A nanobody against an algal Cx9C domain protein

The starting design was a nanobody of 116 residues, modelled against a largely helical surface of its target, an IMS import disulfide relay-system CHCH-CHCH-like Cx9C domain-containing protein from Chlorellaceae, or possibly one domain of it.

Target sequence: MWPFKGEKPLTEEQQARLRRKCGLMVVTLRNCLAANKTRPGTCNNLDTQVVHCYAEVLDPALAAAHEDCFTKAVNSRRDPPYTACQGQAQAMRSALAKRKLYPFADR

Starting nanobody: EVQLVESGGGLVQAGGSLRLFCAASGFDARFYPIAWLRQAPGKRREWVALILIRGIKFYADSVKDRFTISRDNAKNTVSLQMNSLKPEDTAIYFCARDGDDGGILWGQGTQVTVSS

Numbering runs sequentially along each chain, with no antibody scheme. The binder's A35 in CDR1, L50 in CDR2, and D98 and I104 in CDR3 gathered around the target's L24, while framework residue W47 lay against the target's T28. From CDR2, L52, R54, I56 and F58 all met the target's Q49, and R54 also formed a salt bridge with the target's E67.

Every structure and outcome here came from computation, and no affinity was measured. Each mutant was built from, and compared with, the best design up to that point, called the working design.

The first mutant combined R to M at position 54, I to T at 56, F to D at 58 and R to Y at 97, and its predicted binding worsened greatly. No reliable pose emerged. In CDR2, methionine could not keep the salt bridge to the target's E67, threonine offered less nonpolar surface to its F70, and aspartate replaced a ring that had rested on its L46. Any of these, or the CDR3 substitution, could have been responsible.

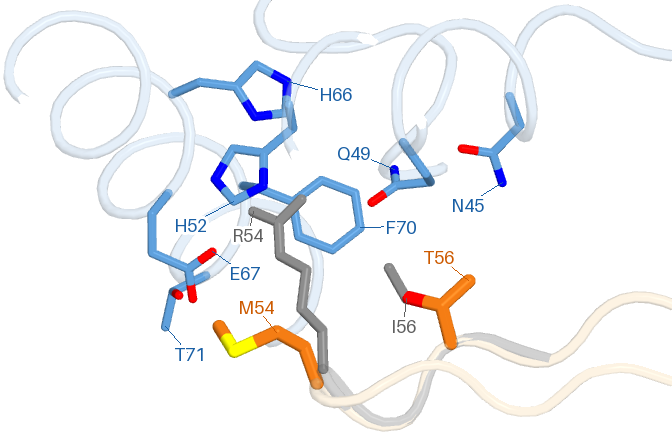
R to M at 54 and I to T at 56, overlaid on the earlier pose near the target's Q49, E67 and F70, with old side chains gray, new ones orange and target residues blue. In every panel, a dashed line is a polar contact in that particular model; the discussion ignores those that don't recur across predictions.

The mutant with R to K at position 54 alone showed a predicted gain in affinity. Lysine kept the hydrogen bond to the target's Q49 and the salt bridge to E67, but gave up arginine's packing on H52 and F70. The binder's I56 also slipped off Q49. These losses did not explain the gain, though the result suggested that either positive side chain could serve here. K54 entered the working design.

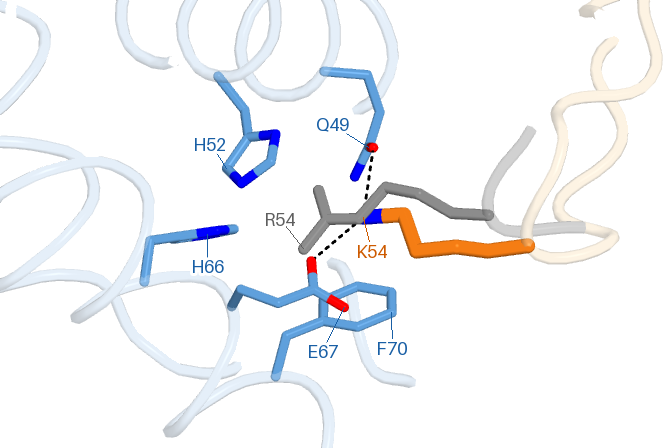
R to K at 54, beside the target's Q49, H52, E67 and F70.

Substituting F to E at position 58 was expected to leave the binder holding the target far less tightly. The phenylalanine had covered the target's N45, L46 and Q49, and with glutamate the complex could not be placed with confidence. A charged group is costly to bury and was probably a poor replacement for a ring against leucine.

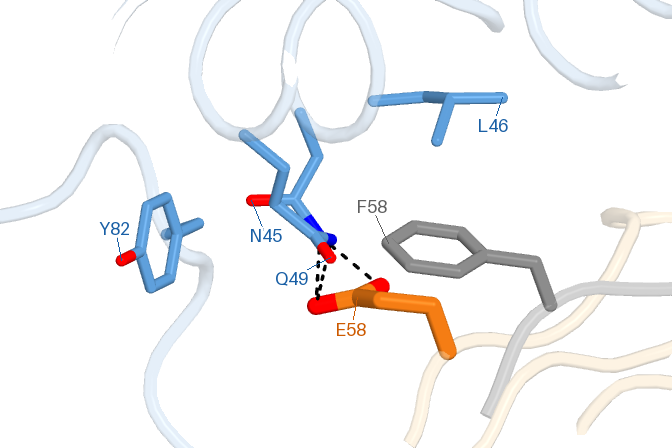
F to E at 58, with the target's N45, L46, Q49 and Y82.

With P to D at position 33, L to E at 50, G to A at 102 and I to Y at 104, the computed verdict was much weaker binding. The pose became uncertain. The binder's L50 and I104 had both pressed on the target's L24, whereas P33 and G102 had only grazed the target. New charge and bulk around L24 may have spoiled the fit, but the substitutions could not be judged separately.

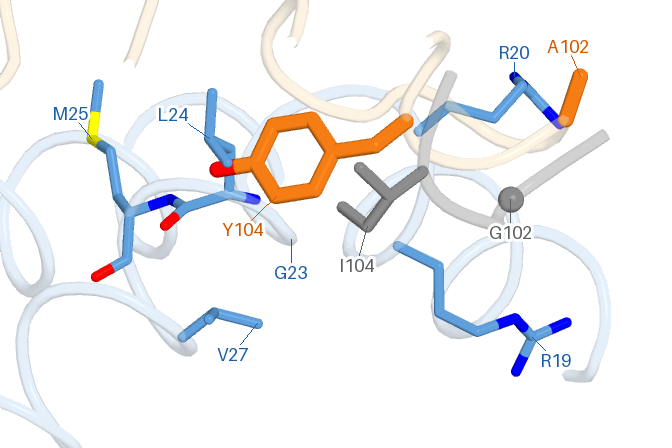
I to Y at 104 and G to A at 102, overlaid on the earlier pose near the target's R19, R20 and L24.

The mutant carrying G to D at position 99 and G to Q at 102 had a large predicted loss in affinity. Both CDR3 glycines had brushed the target's R20, so an acid might have seemed welcome, yet no dependable complex resulted. Glycine allows backbone turns that other residues resist, and the loop may have needed that freedom at one or both positions.

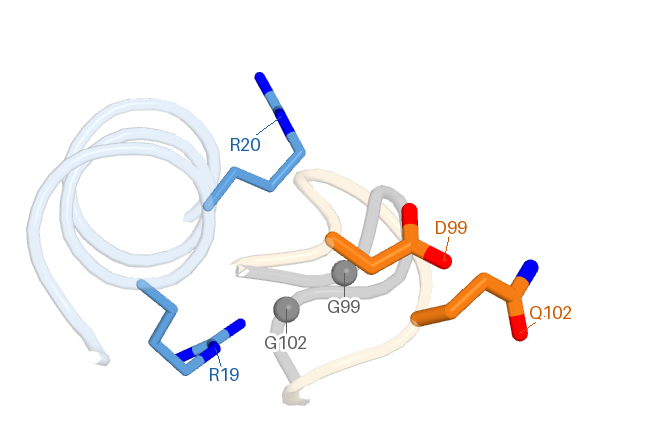
G to D at 99 and G to Q at 102, overlaid on the earlier pose beside the target's R19 and R20.

On its own, R to Y at position 97 probably left the binder much less tightly bound, according to the prediction. This arginine at the base of CDR3 had only skimmed the target's L24, so its contacts did not explain why the mutant lacked a credible pose. It may have supported the loop's shape.

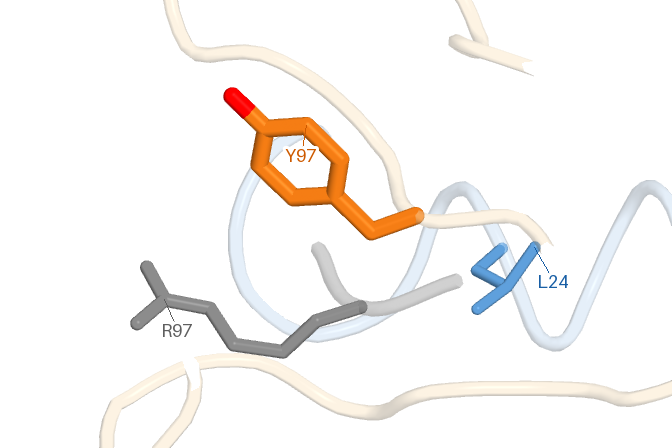
R to Y at 97, near the target's L24.

For L to Y at position 52 together with F to Y at 58, modelled binding worsened sharply. The binder's L52 had fitted against the target's M25 and Q49, close to F58 on L46. Both tyrosines added bulk and a hydroxyl, perhaps more than this part of the interface could accommodate, and the binder found no settled position.

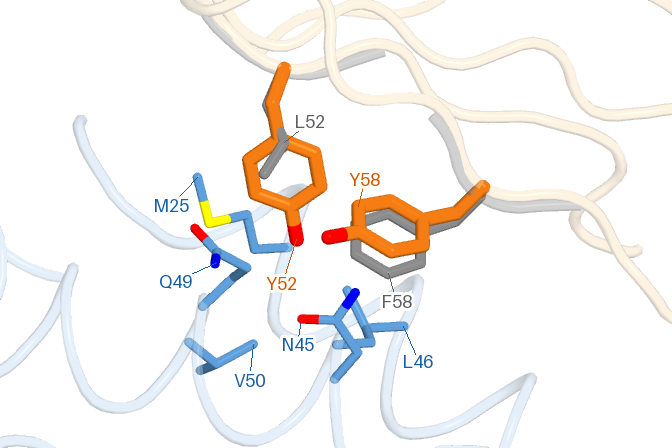
L to Y at 52 and F to Y at 58, overlaid on the earlier pose against the target's M25, L46 and Q49.

The mutant with I to L at position 56 and K to I at 57 gave a computed gain in affinity. I56 had touched only the target's F70, while leucine, which branches farther from the backbone, reached Q49 as well. Position 57 made no steady contact before or after. Elsewhere, the binder's W47 gained a backbone hydrogen bond with the target's N31 and packing on C32, though its L50 left L24. The pair may have seated the binder better, and both substitutions were kept.

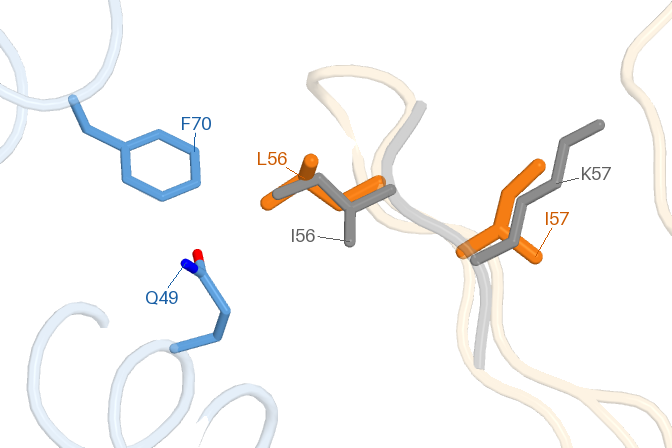
I to L at 56 and K to I at 57, with the target's Q49 and F70.

Substituting D to Y at position 98 was predicted to loosen binding severely. In CDR3, the aspartate had packed on the target's R20, G23 and L24 and hydrogen bonded to the backbone of the last two. Tyrosine was presumably unable to reproduce that close polar fit, and the mutant had no trustworthy pose.

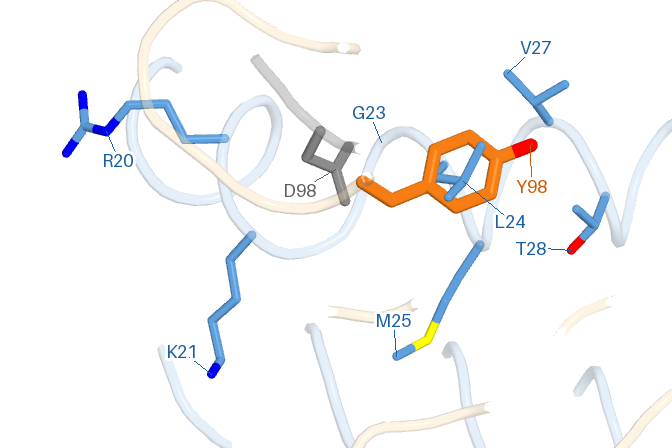
D to Y at 98, overlaid on the earlier pose by the target's R20, G23 and L24.

The predicted verdict on L to I at position 56 with I to L at 104 was far worse binding. L104 packed on the target's L24 as isoleucine had, and the binder's L50 returned to L24. However, I56 lost the target's Q49, and W47 lost its links to N31 and C32. This reversal of the earlier contact gains pointed toward position 56, without isolating it.

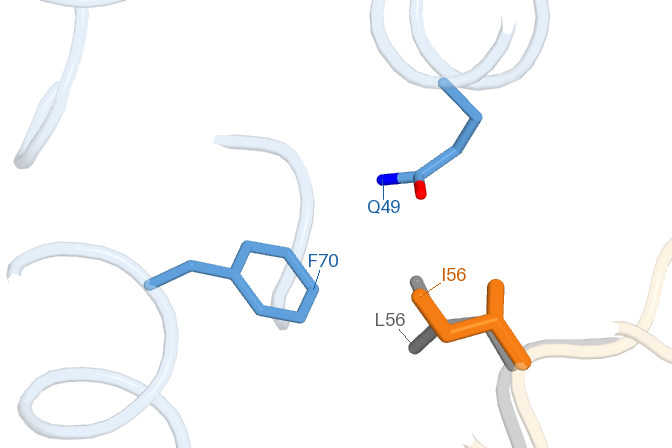
L to I at 56, beside the target's Q49 and F70.

The mutant with D to A at position 100 showed a steep loss in computed affinity and could not be positioned reliably. The CDR3 aspartate had made only glancing contact with the target's R20, too little to explain the result. Attraction between opposite charges, or a role in shaping the loop, might have mattered.

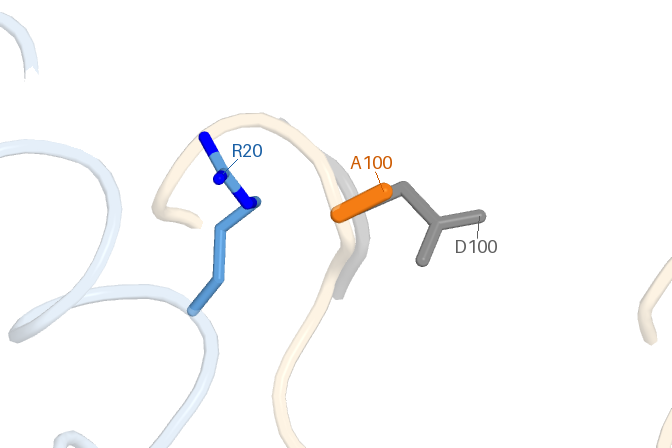
D to A at 100, overlaid on the earlier pose near the target's R20.

Together, L to D at position 52 and D to S at 98 were expected to make binding far looser. The first put a charge where leucine had met the target's M25, and the second removed the carboxylate beside the backbone of its G23 and L24. Either could have accounted for the absence of a convincing pose.

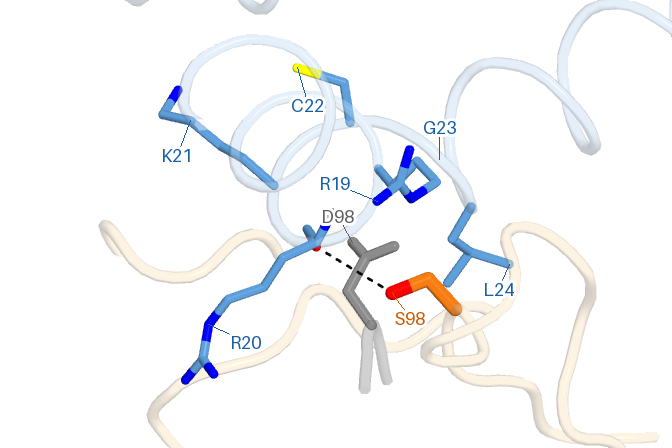
D to S at 98, with the target's R20, G23 and L24.

For F to Y at position 58 alone, predicted binding worsened drastically. One added hydroxyl on the ring that had lain against the target's N45, L46 and Q49 was enough to leave the pose in doubt. Together with the glutamate result, this suggested a snug site with little tolerance for polar groups.

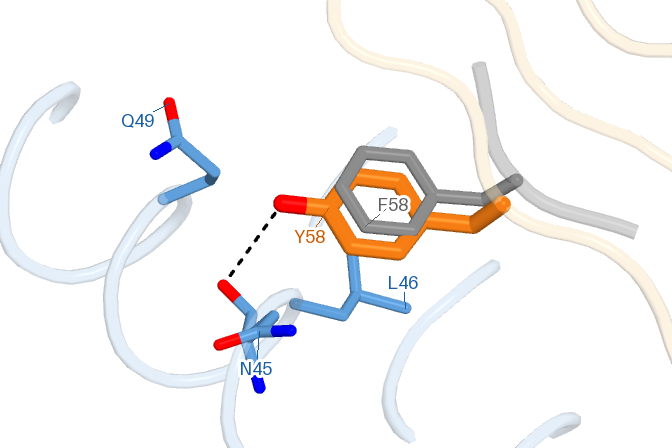
F to Y at 58, against the target's N45, L46 and Q49.

The mutant combining A to F at position 35, L to S at 50, R to F at 97 and I to W at 104 had a heavy predicted loss in affinity. No well-defined complex was found. Three large rings replaced residues at or near the target's L24, inviting crowding, while serine removed the leucine that had rested on its T28. The individual effects remained unknown.

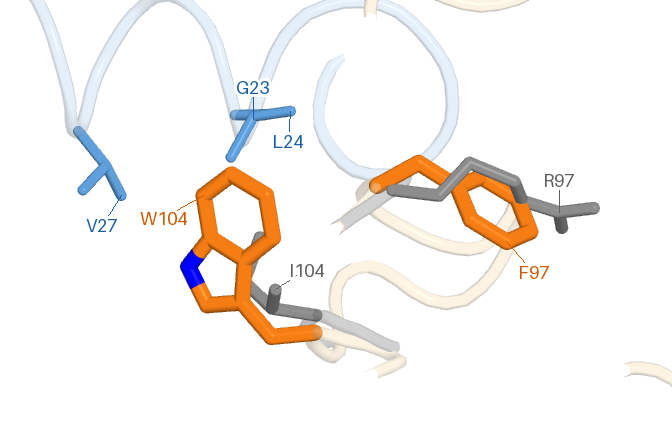
I to W at 104 and R to F at 97, overlaid on the earlier pose near the target's G23, L24 and V27.

The substitutions P to E at position 33, L to I at 50, F to Y at 58 and G to V at 102 left the binder, in the model, much less tightly bound. Its placement was again uncertain. Y58 had already done similar damage alone, so little could be inferred about the other substitutions, which lay near the target's M25, T28 and R20.

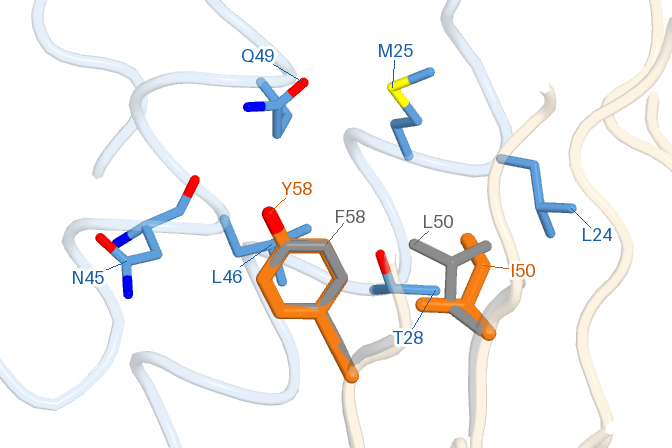
F to Y at 58 and L to I at 50, overlaid on the earlier pose by the target's L24, T28, L46 and Q49.

With F to N at position 31, P to E at 33, K to R at 54 and I to L at 104, predicted binding improved. In CDR1, position 31 still made no lasting contact, but E33 packed on the target's M25, which proline had only brushed. K54 had by then held only the salt bridge to E67. Arginine kept it, hydrogen bonded to the target's Q49 and H66, and packed on H52 and F70, as suits its broad, flat guanidinium group.

The binder's L104 stayed on the target's L24, and L50 regained it. Its L56 packed on the target's Y82, and I57 formed a backbone hydrogen bond with that residue. All four substitutions were carried forward, though none could take sole credit, particularly since lysine had earlier outperformed arginine at 54.

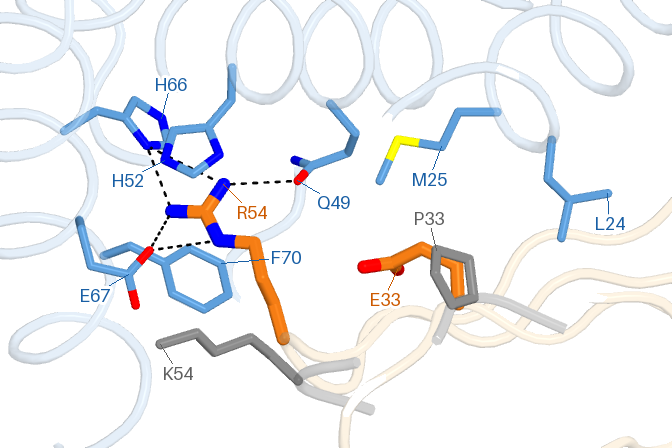
K to R at 54 and P to E at 33, with the target's M25, Q49, H66, E67 and F70.

The mutant with L to S at position 50 showed a large loss in predicted affinity. Serine hydrogen bonded to the target's T28 but gave up leucine's packing on L24 and T28. The binder's E33 gained contact with L24 and hydrogen bonds to T28 and the M25 backbone, while W47 lost its bond to N31, and L56 and I57 lost Y82. The new hydrogen bonds apparently could not compensate for the missing nonpolar bulk and outlying contacts.

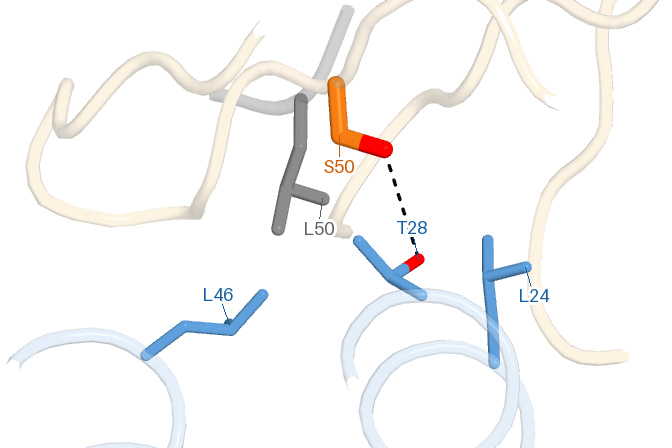
L to S at 50, beside the target's L24, T28 and L46.

The best design overall therefore retained L50 and differed from the start at N31, E33, L56, I57 and L104. Its modelled interface was confident, and its predicted binding was far better than that of the starting design.

Final nanobody: EVQLVESGGGLVQAGGSLRLFCAASGFDARNYEIAWLRQAPGKRREWVALILIRGLIFYADSVKDRFTISRDNAKNTVSLQMNSLKPEDTAIYFCARDGDDGGLLWGQGTQVTVSS

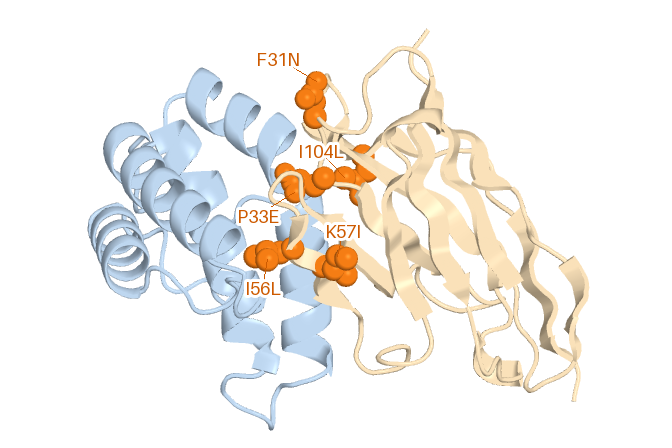
The whole final complex, with the target pale blue, the binder pale orange and side chains that differ from the start as orange spheres.

For this target, the predictions favored a compact nonpolar group around its L24 and T28, supplied by the binder's A35, L50 and L104, with W47 extending to N31 and C32. Along CDR2, they favored leucine at 52 against the target's M25 and Q49, phenylalanine at 58 against L46, and leucine at 56 reaching Q49, F70, P81 and Y82, alongside I57. A positive side chain at 54 faced the target's E67. The binder's D98 held the backbone of the target's G23 and L24, and its framework D61 met N36 and R39 at the edge.

The predictions argued against polar replacements at binder positions 50 and 58, even tyrosine for phenylalanine, and, less directly, against large rings crowding the target's L24. They also favored leaving R97, D98, D100 and the glycine pair at 99 and 102 intact, although most of these CDR3 residues made little direct contact.